Minibinder design against a Marinomonas VOC domain-containing protein

The target was a VOC domain-containing protein from Marinomonas, possibly a single domain of it.

Target sequence: MIKRFDGMVLTVSDVVRSQAFYKTVFNMEPITEGSCKGVRFEEQTIWLQSIGEELRHHALEGASHIVLLTILPPETLSEHFQSLQVELLEPPKDQGTFVMFLMHDLDRNLIAVKSLKQDD

Starting binder, 84 residues: GRPAVPRPVLALDPKGVRPLPALMWRDVSEEAVEETKDFLLAQGWEVVKRRSPKQVKLRSPDGVNAIVAYDESDEELYLIFYRN

Structure prediction before any mutation:
């Protein structure tokens, strides 16, 4: 039985706005623990860290890379992103077992969403 | 083998998308699907659907669903757990 995973850290320009993005697009729960803020889904956490705008111009913007998996069928996932006006970086790519949807968060962090093909 | 590296998984729920727990193994072959299925069968799970040699769904006696899925493009095996 899987109980817990350590979180990852994602660099963003505005923690509160990023919490809202991940909640709206992926239904992740905003959390705060001490001085740390992030989003949680199941027992996994993405911690959101702001490094300020000047430092971001010198750091690698969009350096973080997230892979999310879903059992939501590709057509349903596509409709979800369309309803939220999420822009895909390329057309969904059929990779056999999965269809891959590629997008950015608010800070150009790369998000790959792999949708498992299922028949109902 | 290396320890499992968990990855977030989104699932359908009546009100929206939500993540699910998953385990992933890298650098494995498609045969890992059958090995994982046989492991779950030995734990009392039963096969409820097979979509292909790369994808099988099982259910535990307690009503937990598991999907075993192989991603040939990345040579990764996923084990995804969810309840209805």
């Amino acid at each position: 039985m899987i109980k817990r995973f350590d979180g990852m850290v994602l660099t963003v320009s505005d923690v509160v706005r990023s919490q809202a993005f991940y909640k709206t697009v992926f239904n992740m729960e905003p959390i705060t623990e001490g001085s740390c803020k992030g989003v949680r889904f199941e027992e996994q956490t993405i911690w959101l860290q702001s490094i300020g705008e000047e430092l971001r111009h010198h750091a690698l913007e969009g350096a973080s890379h997230i892979v999310l998996l879903t059992i939501l069928p590709p057509e349903t996932l596509s409709e979800h992103f369309q309803s939220l006006q999420v822009e895909l970086l390329e057309p969904p790519k059929d990779q056999g077992t999965f269809v891959m949807f590629l997008m950015h968060d608010l800070d150009r962090n790369l998000i790959a969403v792999k949708s498992l093909k299922q028949d109902d | 083998g290396r320890p499992a590296v968990p990855r977030p998984v989104l699932a359908l729920d009546p009100k929206g998308v939500r993540p699910l727990p998953a385990l992933m193994w890298r650098d494995v072959s498609e045969e890992a699907v059958e090995e994982t299925k046989d492991f779950l069968l030995a734990q009392g799970w039963e096969v409820v659907k097979r979509r292909s040699p790369k994808q099988v769904k099982l259910r535990s006696p307690d009503g937990v669903n598991a999907i075993v899925a192989y991603d040939e493009s990345d040579e990764e095996l996923y084990l995804i757990f969810y309840r209805n």

The target's site ran along the largely hydrophobic stretch from Val67 to Leu72, and took in Phe26, Phe41 and Phe98 and the charged Glu42, Lys114 and Asp119. All structures and effects on binding were computed by a predictive model rather than measured. Each round mutated the parent, the best binder so far.

Round 1 made P6T + I67V + Y78M. Pro6 had grazed target Gln44, Ile67 had met Leu116, and Tyr78 had covered Leu69 and Phe98 while hydrogen bonding to Lys114. Binding was predicted to weaken, with no reliable pose. Methionine lacks tyrosine's ring and hydroxyl, which may have contributed.

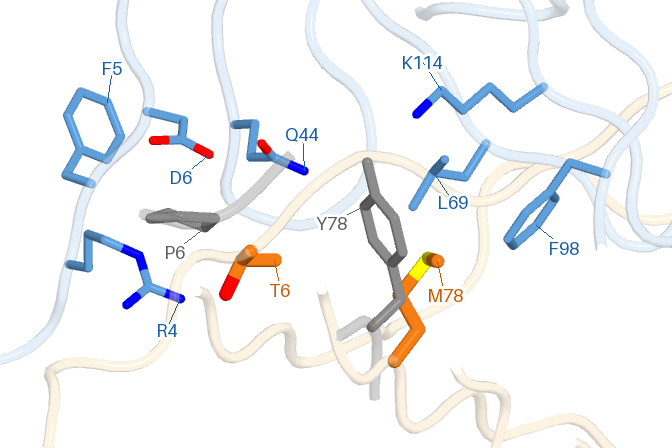
Y78M and P6T near target Gln44, Phe98 and Lys114, with old side chains gray, new ones orange and target residues blue. The close-ups each come from a single predicted structure, whose polar contacts are dashed; the text follows the consensus of the predictions, so the two can differ.

Round 2, R7H + L10Y + P21D, altered side chains touching target Val67, the Phe26/Leu68/Thr70 patch and Glu42, respectively. The modelled interface deteriorated and the binder's placement became uncertain. Tyrosine may have been too bulky, or target Glu42 may have repelled the aspartate.

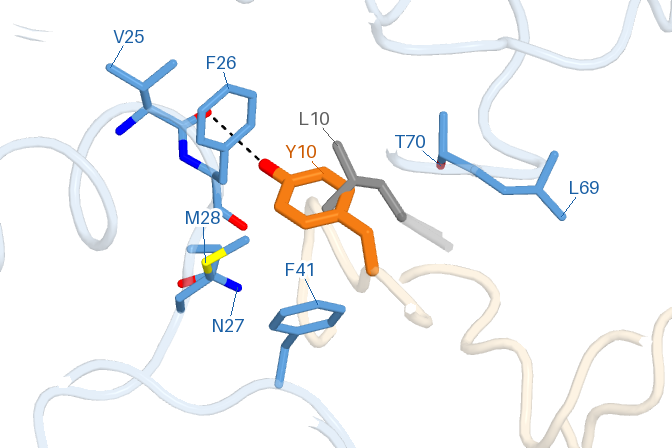
L10Y beside target Phe26, Phe41 and Thr70.

In round 3 came P6F + L10N + R51H + D74V. Beyond the peripheral Pro6 and the packed Leu10, this replaced the salt-bridge partners of target Asp119 and Lys114. Predicted binding weakened, leaving no clear pose, plausibly because hydrophobic packing and charge pairing were reduced together.

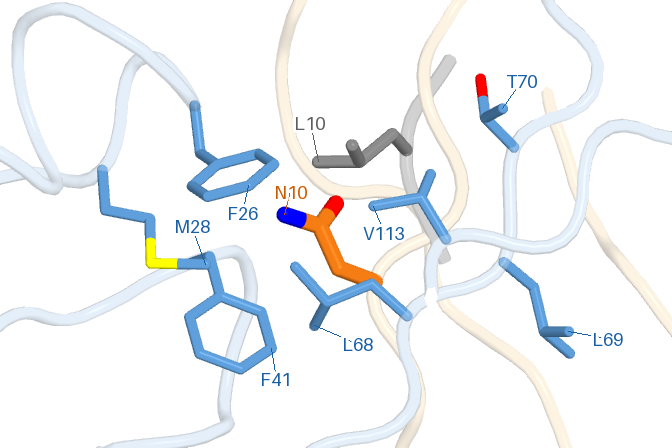
L10N laid onto the parent's pose, near target Phe26, Leu68 and Thr70.

Round 4 tried L10H + I67N + D74L, at residues that had engaged target Phe26, Leu116 and Lys114, respectively. The modelled interface deteriorated, and its contacts could not be trusted. Polar groups facing hydrophobic surface, and leucine facing a charge, were likely mismatches.

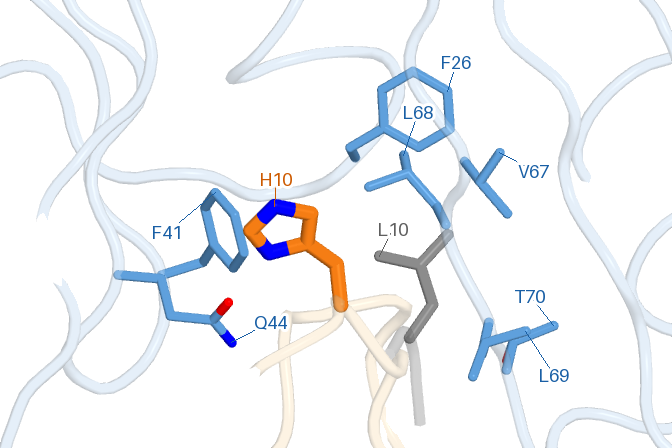
L10H laid onto the parent's pose, near target Phe26 and Leu68.

Round 5 introduced R2E + R7M + P8V + L20E. Arg2 had no steady partner, while Arg7 had touched target Val67, Pro8 target Phe41, Gln44 and Leu68, and Leu20 target Ile71. Binding was predicted to weaken and no dependable pose emerged. Losing proline may have loosened the loop that paired with target Leu69's backbone.

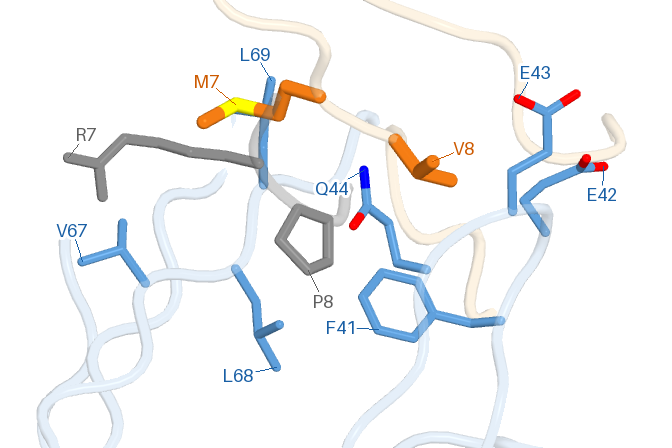
P8V and R7M near target Phe41, Val67 and Leu68.

In round 6, L12T + L20P + L23F replaced the leucines against target Leu72 and Ile71, plus one without steady contact. The modelled interface deteriorated, with no settled placement. Proline, lacking a backbone NH, may have disturbed the binder's first strand.

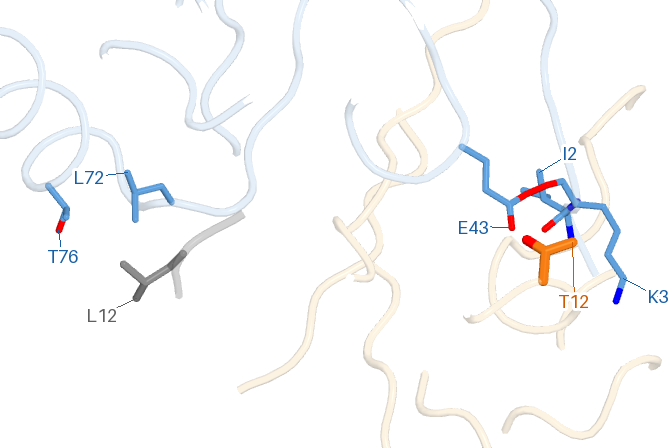
L12T laid onto the parent's pose, near target Leu72 and Thr76.

Round 7 combined P8W + R51Y + D71S + Y82I. Pro8 had rested on target Phe41 and Tyr82 on target Ile71, while Arg51 and Asp71 had paired with target Asp119 and Lys114. Predicted binding weakened and the pose was unresolved. Lost salt bridges and tryptophan's bulk were both possible causes.

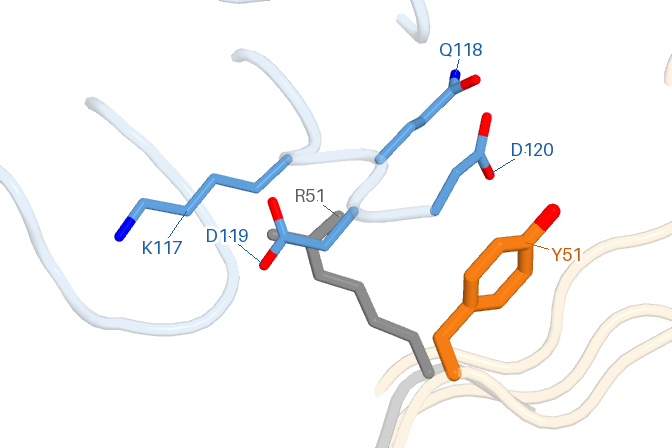
R51Y beside target Lys117, Gln118 and Asp119.

Round 8, P6L + D13F + S73Q, changed residues that had only brushed target Gln44, Asn27 and Gln95. The modelled interface deteriorated and gave no trustworthy pose. Such light contacts did not explain the result.

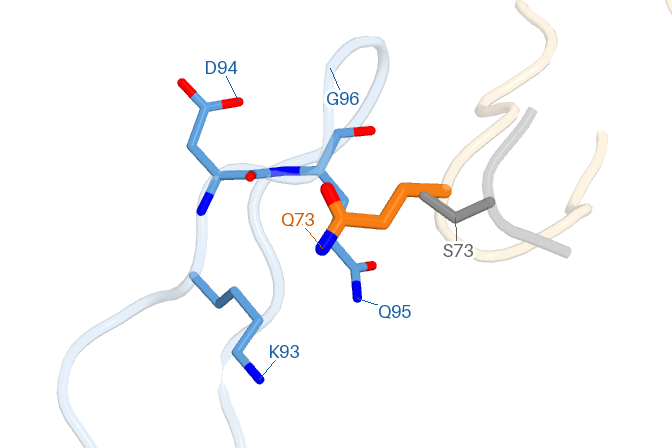
S73Q laid onto the parent's pose, near target Asp94 and Gln95.

Round 9 made R7T + V17I + L20N. Arg7 and Leu20 had touched target Val67 and Ile71, and Val17 had met target His80 and formed a backbone hydrogen bond to Asn27. Binding was predicted to weaken, with placement uncertain. Asparagine may have been a poor partner for the hydrophobic target Ile71.

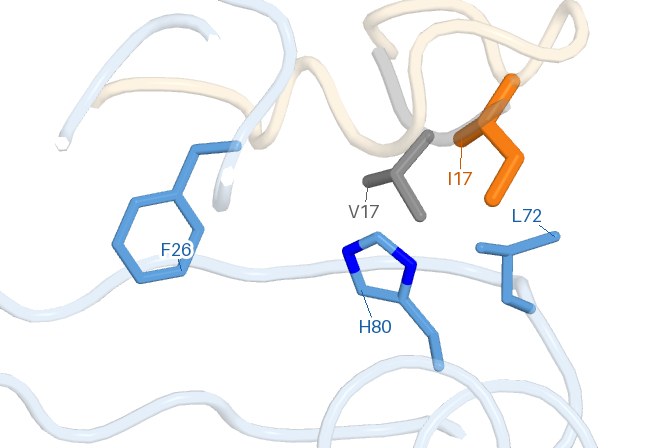
V17I near target Phe26, Leu72 and His80.

Round 10 applied L10I + A11P + E72P, with the starting design still the parent. Leu10 had sat against target Phe26, Leu68 and Thr70, Ala11 had grazed Thr70, and Glu72 had no steady contact. The modelled interface improved, and this became the parent. Ile10 kept that packing and the backbone bond to target Leu69, and added target Met28, though backbone bonds to Thr70 and Ile71 were lost. Pro11 lay against target Asn27 and Phe41, its backbone bonding to Asn27, while Pro72 skimmed target Gln95 and Thr97. A β-branched residue followed by proline may have stiffened the loop in a shape suited to this patch, though no mutation was tested alone.

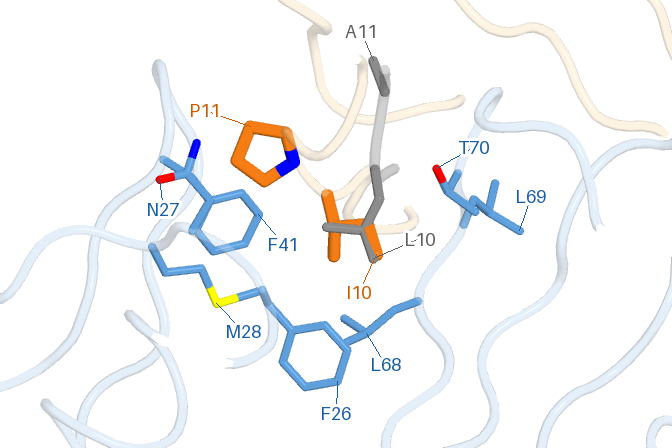
L10I and A11P against target Phe26, Asn27, Met28 and Phe41.

Round 11 tried R7K + V9N + P11N + E76D. Arg7 and Val9 had both touched target Leu69, Pro11 had met Asn27 and Phe41, and Glu76 had paired with target Lys114. Predicted binding weakened sharply, without a reliable pose. The asparagines probably gave up hydrophobic packing, and the shorter aspartate may have struggled to reach the lysine.

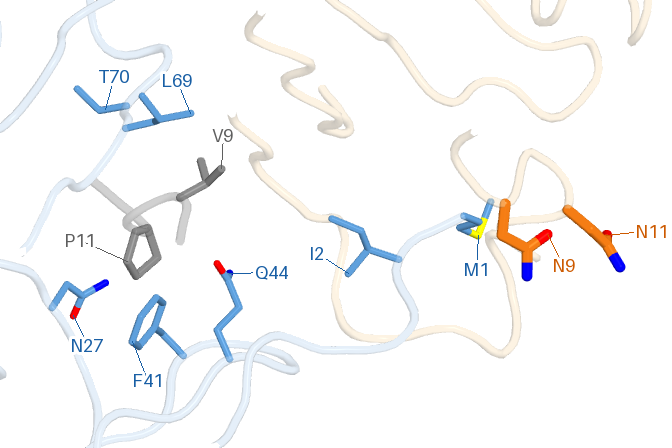
P11N and V9N laid onto the parent's pose, near target Asn27, Phe41 and Leu69.

In round 12 came P6Y + D13Q + E35R. In this parent Pro6 had lain on target Ile2 and Phe5, Asp13 had brushed target Ile71 and Leu72, and the helical Glu35 had no steady partner. Binding was predicted to strengthen, and all three were carried forward. Gln13 hydrogen bonded to target Thr70 and the backbone of Ile71, while Tyr6 and Arg35 made no lasting contact. Binder Leu12 gained a backbone bond to Thr70 and Pro14 reached Ile71, although Pro11 lost its bond to Asn27. Glutamine's longer reach and ability to donate hydrogen bonds offered a likely, but unisolated, explanation.

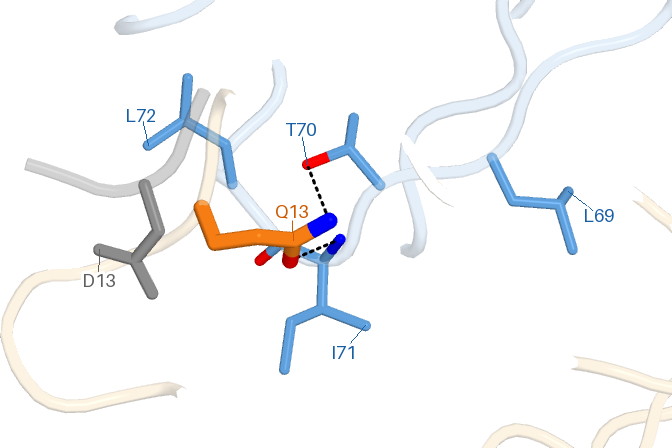
D13Q beside target Thr70 and Ile71.

Round 13 introduced P19I + P21A + K54L + S73A. Pro19 had touched target Glu42, Pro21 by now had no steady contact, Lys54 had grazed target Thr97, and Ser73 had bonded to the backbone of target Gln95. The modelled interface improved, giving a new parent. Ile19 settled on target Ile71 and Leu54 on Thr97, while Ala21 stayed unengaged. Ala73 still touched Gln95 without the serine's bond, but binder Asp71 and Asp74 now bonded to that glutamine, and Ala69 met target Phe98. The added nonpolar packing and rearranged hydrogen bonds may have helped together.

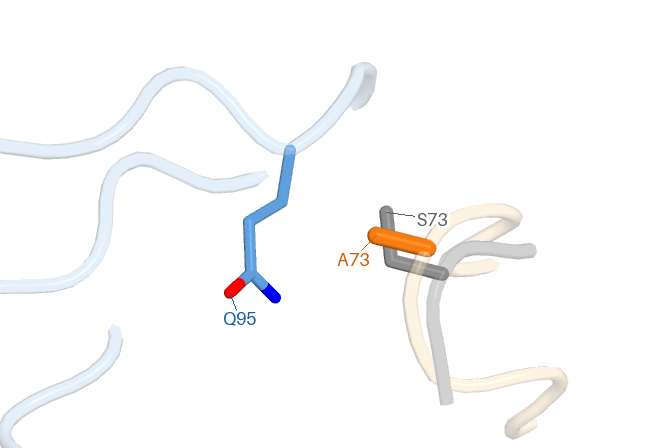
S73A beside target Gln95.

Round 14 made D27E + Y70L + E75R. Only Tyr70 had engaged the target, through a backbone hydrogen bond to Thr97. Binding was predicted to weaken greatly, and no clear pose remained. The contacts did not explain this, though the binder's own sheet may have been disturbed.

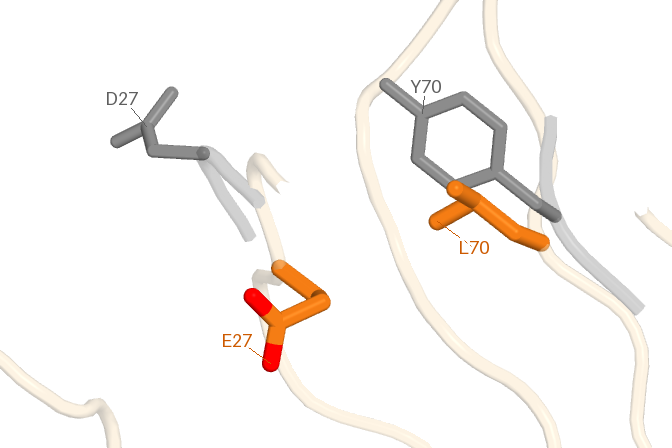
Y70L and D27E, with no target residue close enough to draw.

Round 15 combined P8L + P72I + Y78M. Pro8 had rested on target Phe41 and Leu68, Pro72 had skimmed Gln95 and Thr97, and Tyr78 had contacted target Leu69, Phe98 and Lys114. The modelled interface deteriorated markedly. Leu8 reached further, to target Gln44 and Ile46, and added a backbone bond to Val67. Met78 kept its packing but lost the Lys114 bond, Ile72 made no steady contact, and contacts of binder Leu54, Asp71 and Ala73 with target Thr97 or Gln95 disappeared. Losses on that side apparently outweighed the loop's gains.

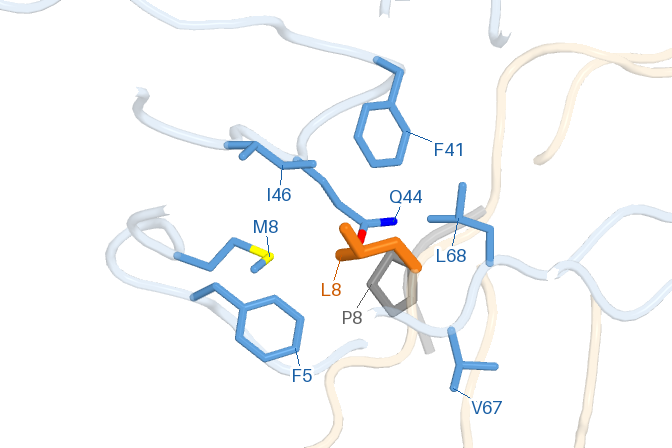
P8L near target Phe41, Gln44, Ile46 and Leu68.

In round 16, P8A + I10Y + Y70T changed the loop residues against target Phe41, Phe26 and Leu68, and the strand residue bonded to Thr97. Predicted binding weakened steeply. Tyr10 reached target Val25, Leu77 and Val113, and binder Thr70 kept the backbone bond. However, Ala8 left target Leu68, and binder Val9, Leu12 and Leu54 lost packing on target Leu69, Phe26 and Thr97. Accommodating the large ring may have displaced its neighbours.

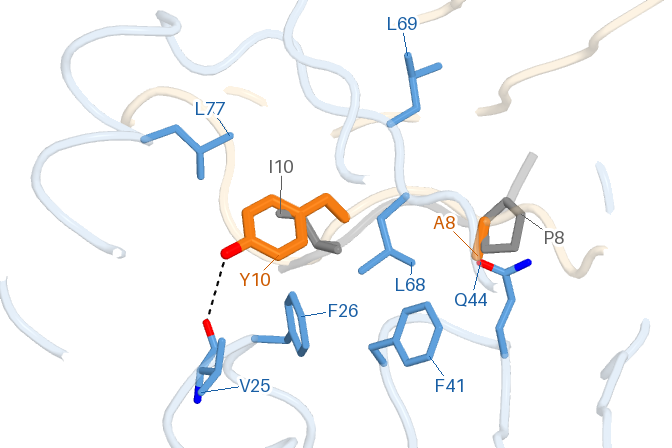
I10Y and P8A near target Val25, Phe26, Phe41 and Leu77.

Round 17 tried P14K + K49H + E76K. Pro14 had lain on target Ile71 and Leu72, while Lys49 and Glu76 had formed salt bridges with target Asp119 and Lys114. The modelled interface deteriorated severely, with no dependable placement. Both bridges were probably lost, and Lys76 would be expected to repel target Lys114.

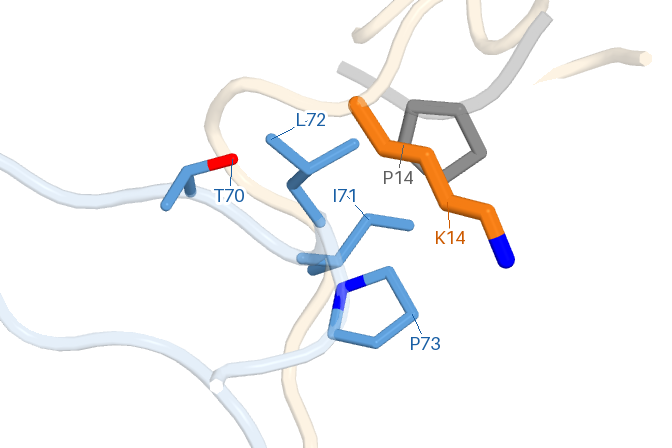
P14K laid onto the parent's pose, near target Ile71 and Leu72.

The best design was that of round 13, carrying P6Y + L10I + A11P + D13Q + P19I + P21A + E35R + K54L + E72P + S73A. Its modelled interface was confident and greatly improved over the start.

Final sequence: GRPAVYRPVIPLQPKGVRILAALMWRDVSEEAVERTKDFLLAQGWEVVKRRSPLQVKLRSPDGVNAIVAYDPADEELYLIFYRN

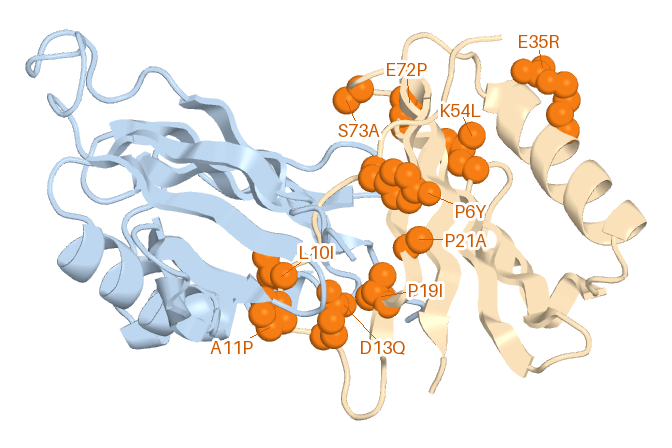
The final complex, with the target pale blue, the binder pale orange and side chains changed from the start as orange spheres.

The predictions favored a binder loop paired with the backbone of target Leu69, presenting compact nonpolar side chains at Pro8, Val9, Ile10, Pro11 and Leu12 to the surface around target Phe26, Phe41 and Leu68. They favored a hydrogen-bonding glutamine at position 13 for target Thr70, and hydrophobic cover of target Ile71 from binder positions 14, 17, 19, 80 and 82. Elsewhere, the preferred binder surrounded target Lys114 with Asp71, Asp74, Glu76 and Tyr78, met target Asp119 with Lys49 and Arg51, and set Leu54 and Ile67 against target Thr97 and Leu116.

Because mutations always came in groups, the cautions remained inferences. The predictions disfavored designs that replaced binder Pro8 or Tyr78, put polar or aromatic residues at position 10, put polar residues or proline at position 20, or disrupted the charge pairs. Extra contacts at one position did not improve predicted binding when they came with losses across these established ones.